A minibinder against a Dyadobacter lipoprotein

The starting design is a 63-residue minibinder that meets its target, a lipoprotein from Dyadobacter, with two helices and a short strand.

Target sequence, possibly one domain of the protein: MKSKNMFPIALQLTLILLTSCSNNDNLNVRVKDSDTQYTFTAQYDRGKTIAVQQYVNAMLQPNRIFADHNEQVEKDIKLTDGAAFYLESSPGDLTIEFEKQKNSKAAYSKIRKLCQGIKEVVAGK

Starting design: PSPEDIIKAIIRRIIRLIRRIFIRVRQNGGGSEEQQRILRILQAIIDALEYIADPDQKFYYYV

Computed backbone of the complex, before any changes:
Amino acid sequence: MKSKNMFPIALQLTLILLTSCSNNDNLNVRVKDSDTQYTFTAQYDRGKTIAVQQYVNAMLQPNRIFADHNEQVEKDIKLTDGAAFYLESSPGDLTIEFEKQKNSKAAYSKIRKLCQGIKEVVAGK
Amino acid sequence: PSPEDIIKAIIRRIIRLIRRIFIRVRQNGGGSEEQQRILRILQAIIDALEYIADPDQKFYYYV
Repeated sequence: MKSKNMFPIALQLTLILLTSCSNNDNLNVRVKDSDTQYTFTAQYDRGKTIAVQQYVNAMLQPNRIFADHNEQVEKDIKLTDGAAFYLESSPGDLTIEFEKQKNSKAAYSKIRKLCQGIKEVVAGK
Repeated sequence: PSPEDIIKAIIRRIIRLIRRIFIRVRQNGGGSEEQQRILRILQAIIDALEYIADPDQKFYYYV
């Protein structure tokens, strides 16, 4: 069966297959941002876990967020400067939920910077 | 707090529950086709609930 329209369908199926293979790379960063909430979600190679945790601890000093690289965390965090957010993390996974109406604009700027830095860590090299 | 704020808080708690299920499935699977299908379904549910809770959100996806 030779149809002039079969070539675009085959190309489309090929792109779908390539997208499915990309989903197996274990790197996914999603940001949802609105007037009320900023949510950062990252899925990454487990080998990046220590680097992410060290980055977070370094950026949020004097707060020690992660004590053990195998730690599973699911808690509300309040930093010494008053910034507050929800953190959920385990090896290869991290989510930060930040409520803008419960925080200052300075806290928002800090959390955005943190999350953009996490994106660089998980995507770098 | 308004009734809308209460509903949004409830939806956010549901999203957190589903996200924990997503993570458990992701970490316990071997990359199978069934695992990937379940992850896509769970992610779609999360995205739908986030939209219901906050329809004006901007979404950014990075690869």

The binder's first helix lays a row of arginines across an acidic face of the target's sheet, formed by Glu74, Glu88, Asp93, Glu97 and Glu99. Its second helix offers carboxylates to target Arg30 and Lys32, and its strand pairs with the backbone of target Val29, Val31 and Asp33. All structures and outcomes are computed, not measured, with each effect drawn from comparing predicted interfaces. Each mutant is built on the best design so far, the incumbent.

At first pass, Gln57Ala seems to help predicted binding. In the loop before the binder's strand, alanine rests against target Lys32 just as glutamine does, so the local contact does not explain the gain. Farther away, the second helix picks up contacts with target Ile9, Ile16 and Leu17, while binder Asp47 loses its salt bridge to Lys32. This mutant becomes the incumbent.

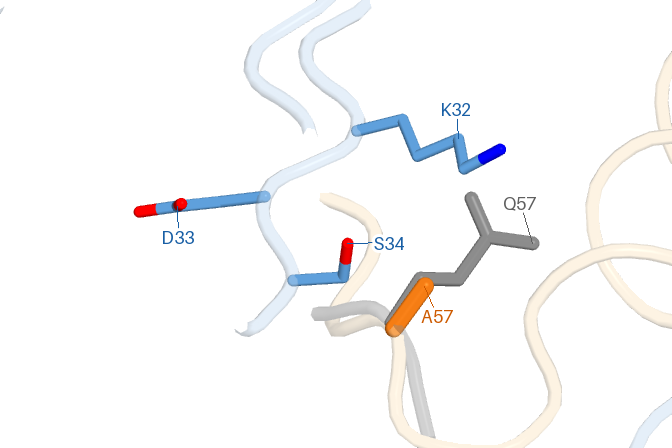
Gln57Ala near target Lys32, Asp33 and Ser34, with the old binder laid onto the new pose, the old side chain gray, the new one orange and target residues blue. These views use one predicted model apiece and draw its polar contacts as dashes; the text goes by what most predictions agree on, which may be fewer bonds.

Ala44Phe/Glu50Thr appears to impair modelled binding severely. Both positions lie in the second helix. Phenylalanine meets the same target Leu17 as alanine, while threonine stays against target Lys32 but cannot keep glutamate's salt bridge. Either the added bulk or the lost charge could be responsible.

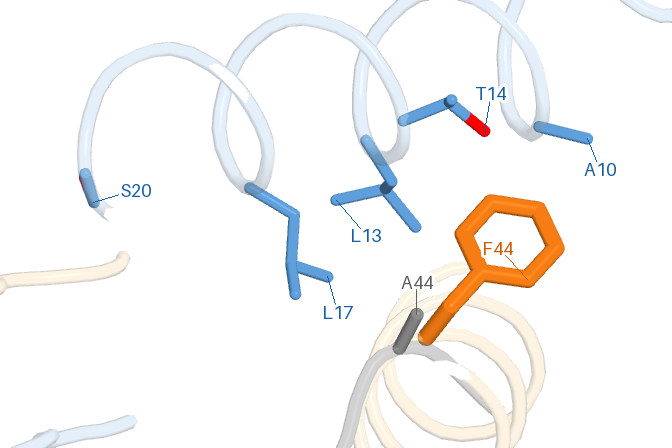
Ala44Phe beside target Leu13, Leu17 and Ser20.

Adding Ile23Val/Glu50Asp/Phe59Met/Tyr61Gln should leave predicted binding about the same. The first three substitutions keep their target partners, Asp93 for valine and Lys32 for aspartate and methionine. In the strand, Gln61 adds hydrogen bonds to target Asn28 and Arg30, perhaps offset by contacts that the second helix loses. The incumbent stays.

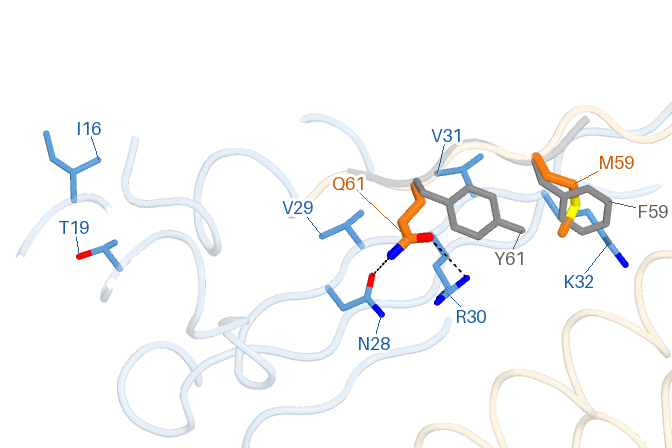
Tyr61Gln and Phe59Met near target Asn28, Arg30 and Lys32.

Should the binder carry Glu50Asp alone, its affinity is expected to hold steady. The shorter acid forms salt bridges with both target Arg30 and Lys32, where glutamate pairs only with Lys32. The extra pairing brings no clear advantage, and the substitution is set aside.

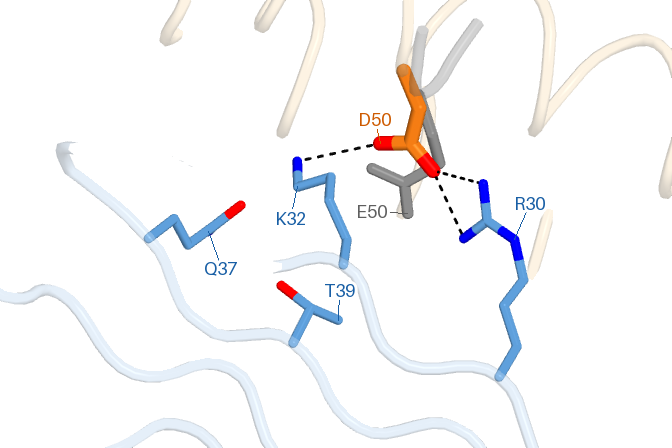
Glu50Asp with target Arg30 and Lys32.

Tyr51Arg is predicted to make the binder neither tighter nor looser than the incumbent. Tyrosine in the second helix lies against Ile9 and Gln12 of a target helix, whereas arginine finds no lasting partner. That packing therefore seems to contribute little. The substitution is not kept.

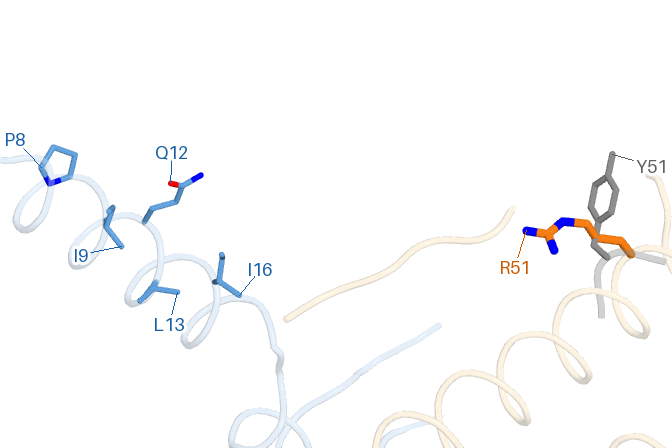
Tyr51Arg near target Ile9, Gln12 and Leu13.

For the Arg12Val/Arg16Met mutant, the modelled interface binds far worse. Both first-helix arginines form salt bridges with target Glu97, and Arg16 also leans on target Tyr86. Neither uncharged replacement holds a contact, and binder Arg19 loses its bridge to target Glu88. The acidic face probably needs positive charge here, though the two losses cannot be separated.

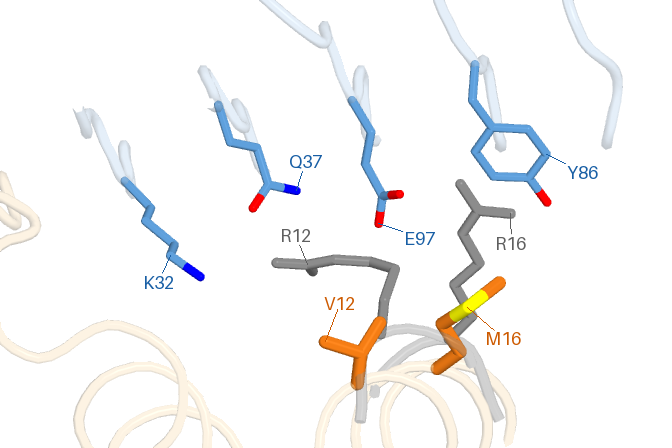
Arg12Val and Arg16Met with target Gln37, Tyr86 and Glu97.

On a quick look, Lys8Arg/Ile23Val seems to help computed binding. In the first helix, Arg8 only grazes target Thr36, where lysine has no stable contact, and valine preserves isoleucine's packing against target Asp93. The benefit may be indirect, since binder Arg12 and Arg20 gain hydrogen bonds to target Thr36 and Tyr86, but those bonds also appear with Glu50Asp to no advantage. Both substitutions carry forward.

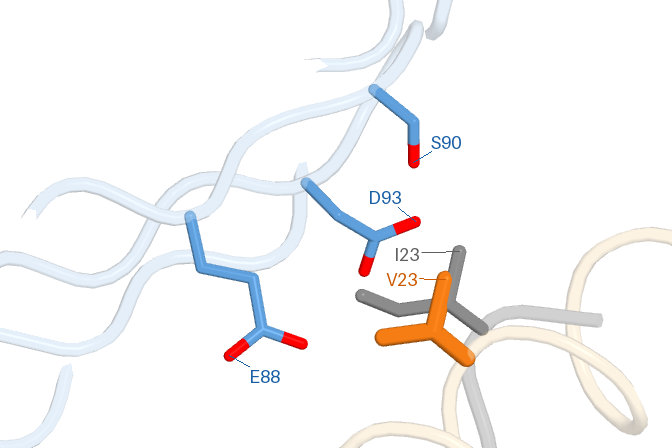
Ile23Val beside target Glu88, Ser90 and Asp93.

Arg40Gln/Tyr51Arg appears to have no real effect on predicted binding. Binder position 40 lets go of target Ser20, and position 51 of target Pro8 and Ile9. These second-helix contacts again look dispensable, and the incumbent is unchanged.

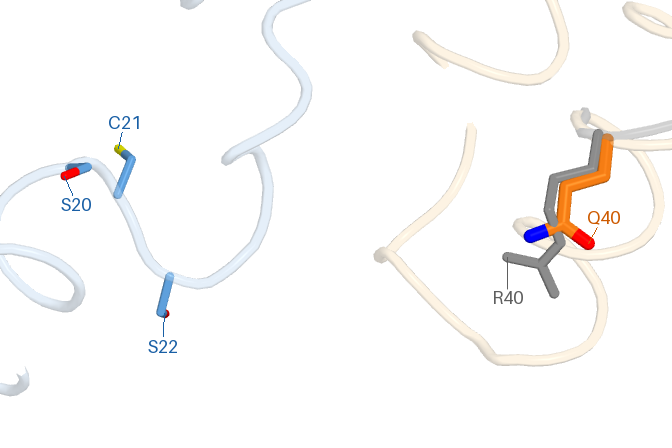
Arg40Gln near target Ser20, Cys21 and Ser22.

Adding Arg20Leu/Arg40Tyr/Asp56Ser/Phe59Tyr should make modelled binding weaker. Leucine still touches target Glu74 and Glu88, but gives up arginine's salt bridges to them and its hydrogen bond to target Tyr86. Binder Tyr40 makes only glancing contact, Ser56 replaces a repulsion from target Asp35 with a hydrogen bond to its backbone, and Tyr59 adds packing against target Arg30. Placing a hydrocarbon among carboxylates is the likeliest cost, although it is not tested alone.

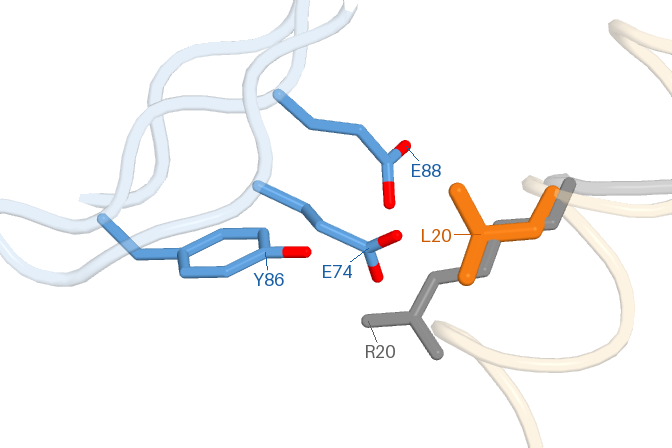
Arg20Leu among target Glu74, Tyr86 and Glu88.

Should the binder carry Arg12Lys/Arg19Phe/Arg20Lys/Gln27Asn, its predicted affinity falls steeply. The lysines keep salt bridges to target Glu99 and Glu74 but lose hydrogen bonds to target Thr36, Gln37 and Tyr86. Phenylalanine cannot pair with target Glu88 or Glu97, and the shorter asparagine loses glutamine's bonds to target Ser90, Pro91 and Asp93. Together these losses suggest that the first helix needs reach and hydrogen-bond donors as well as charge.

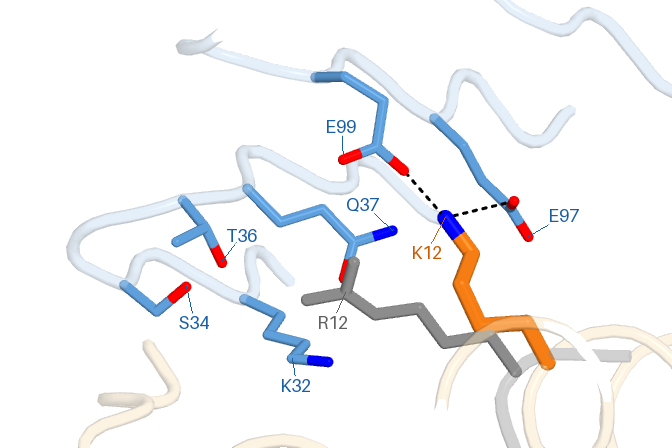
Arg12Lys with target Thr36, Gln37 and Glu99.

Ala57Leu/Phe59Met likely makes a looser binder than the incumbent, by prediction. Leucine keeps contact with target Lys32 but trades Ser34 for Asp33, while methionine lies against Lys32 as phenylalanine does. Binder Arg12 also loses contacts with target Thr36 and Gln37. Since Met59 is tolerated in an earlier combination, suspicion falls on the bulkier loop residue.

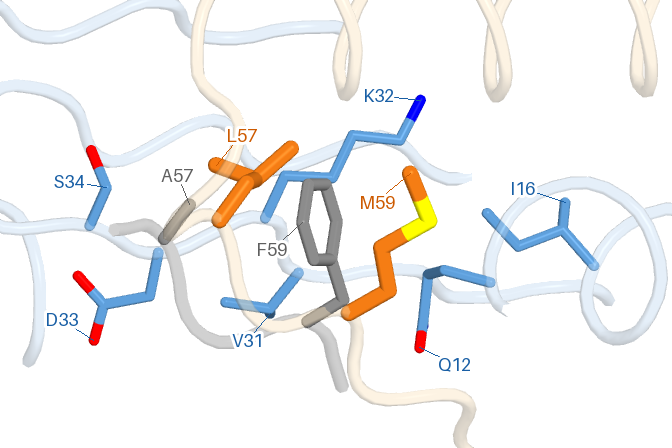
Ala57Leu and Phe59Met near target Lys32, Asp33 and Ser34.

For the Asp47Gly/Ala57Gly mutant, the computed interface binds much as before. Gly47 forfeits a salt bridge to target Arg30, perhaps compensated by a new hydrogen bond from binder Gln43. Gly57 only brushes target Asp33 and Ser34, suggesting that alanine's small size matters more than its packing. Neither glycine is retained.

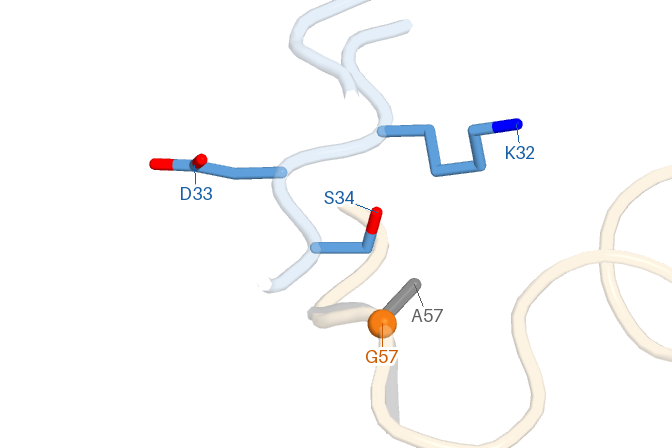
Ala57Gly beside target Lys32, Asp33 and Ser34.

At a glance, Arg19Gln/Asp47Asn seems neutral for predicted binding. Glutamine exchanges salt bridges with target Glu88 and Glu97 for a hydrogen bond to target Arg30, which binder Asn47 now scarcely reaches. Binder Arg19 thus looks replaceable, possibly because neighbouring arginines serve the same acidic patch. The incumbent stands.

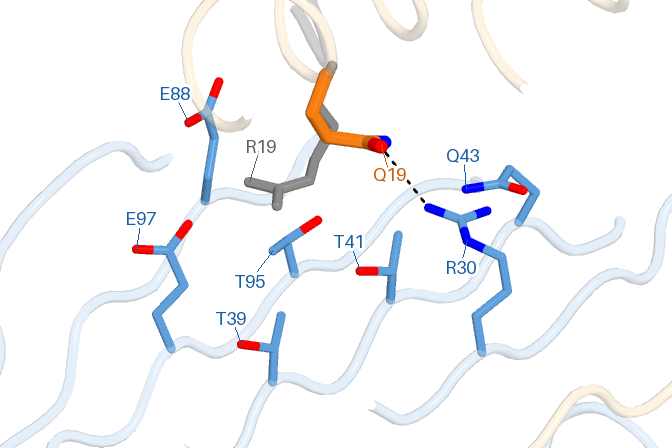
Arg19Gln with target Arg30, Glu88 and Glu97.

Asp47Asn/Glu50Asp/Phe59Met/Val63Gln appears to improve modelled binding. Binder Asn47 trades a salt bridge for hydrogen bonds to target Ser20 and Arg30, while Asp50 and Met59 each engage Arg30 as well as target Lys32. At the binder's end, where valine makes little contact, glutamine lies against target Asn24 and hydrogen-bonds to Asn28. Only Val63Gln is untried before, but the others may cooperate around Arg30, so the credit remains shared. This mutant becomes the incumbent.

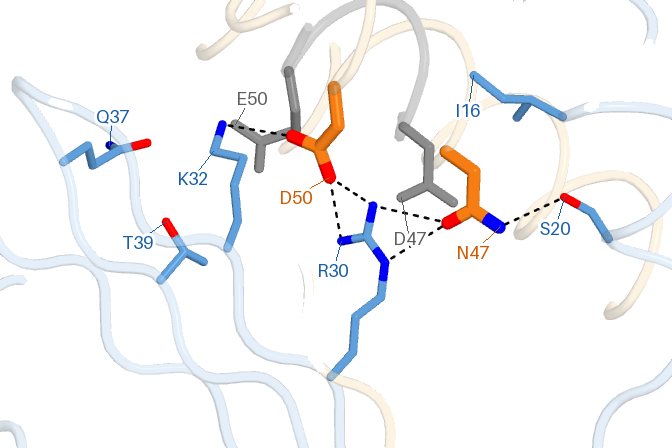
Asp47Asn and Glu50Asp near target Ser20, Arg30 and Lys32.

Adding Arg40Val/Asn47Val should make little difference to predicted binding. Position 40 shifts from target Cys21 to Ser20, and Val47 replaces hydrogen bonds with packing against target Leu13, Ile16 and Arg30. This stretch of the second helix seems to accept polar and nonpolar contacts alike. The pair is not adopted.

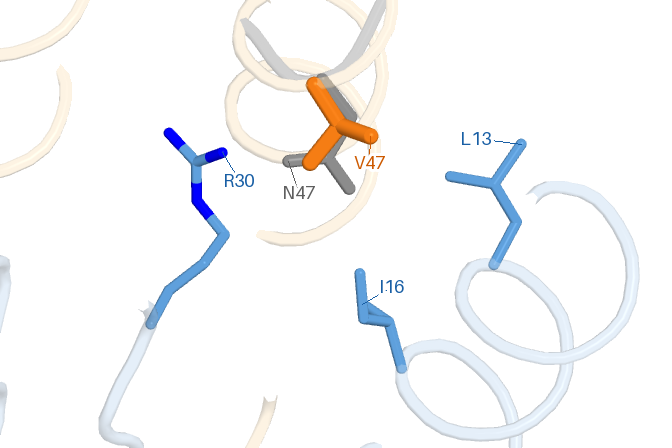
Asn47Val with target Leu13, Ile16 and Arg30, the old binder laid onto the new pose.

Should the binder carry Arg16Lys/Arg26Val, its affinity is expected to drop sharply. Lysine still touches target Tyr86 but loses the salt bridge to Glu97. Valine abandons arginine's salt bridge to target Asp93 and its hydrogen bonds to the backbone of target Tyr44 and Gly92, and neighbouring binder Gln27 loses bonds too. Arginine's long reach and branched, charged tip probably matter at one or both sites.

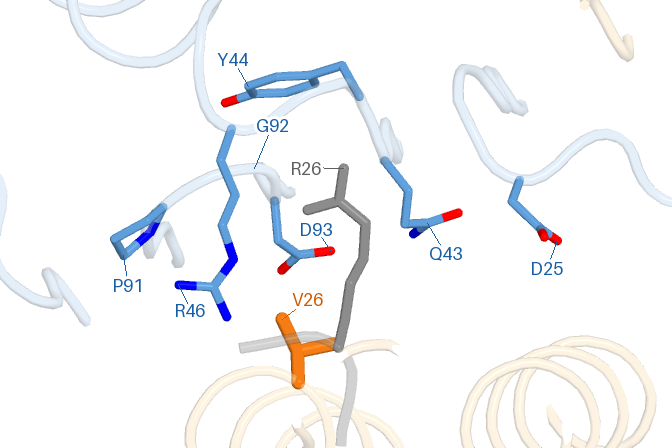
Arg26Val near target Tyr44, Arg46, Gly92 and Asp93.

The best design overall carries Lys8Arg/Ile23Val/Asp47Asn/Glu50Asp/Gln57Ala/Phe59Met/Val63Gln. It is predicted to bind far better than the start, with a confidently modelled interface.

Final design: PSPEDIIRAIIRRIIRLIRRIFVRVRQNGGGSEEQQRILRILQAIINALDYIADPDAKMYYYQ

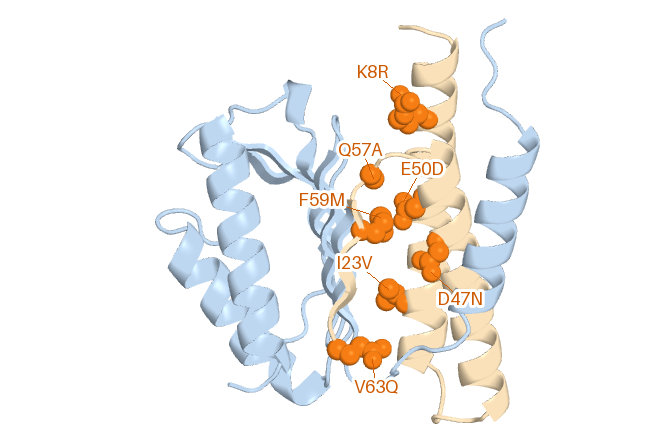
The final complex, with the target pale blue, the binder pale orange and side chains that differ from the start as orange spheres.

The predictions favor a binder whose first helix presents arginines at positions 12, 16, 20 and 26 to the target's acidic sheet, with glutamine at 27. Every mutant that puts lysine or a hydrophobic residue in place of these arginines fares worse, although none isolates one position. The favored design also keeps backbone pairing through binder positions 58, 60 and 62, an acid at 50 facing target Arg30 and Lys32, a small residue at 57 and, more tentatively, glutamine at 63. Binder positions 40, 47 and 51 are permissive, and 19 can accept glutamine. The changes to avoid are probably bulk at 44 or 57, loss of the charge at 50 and, above all, thinning the first helix's network of salt bridges and hydrogen bonds.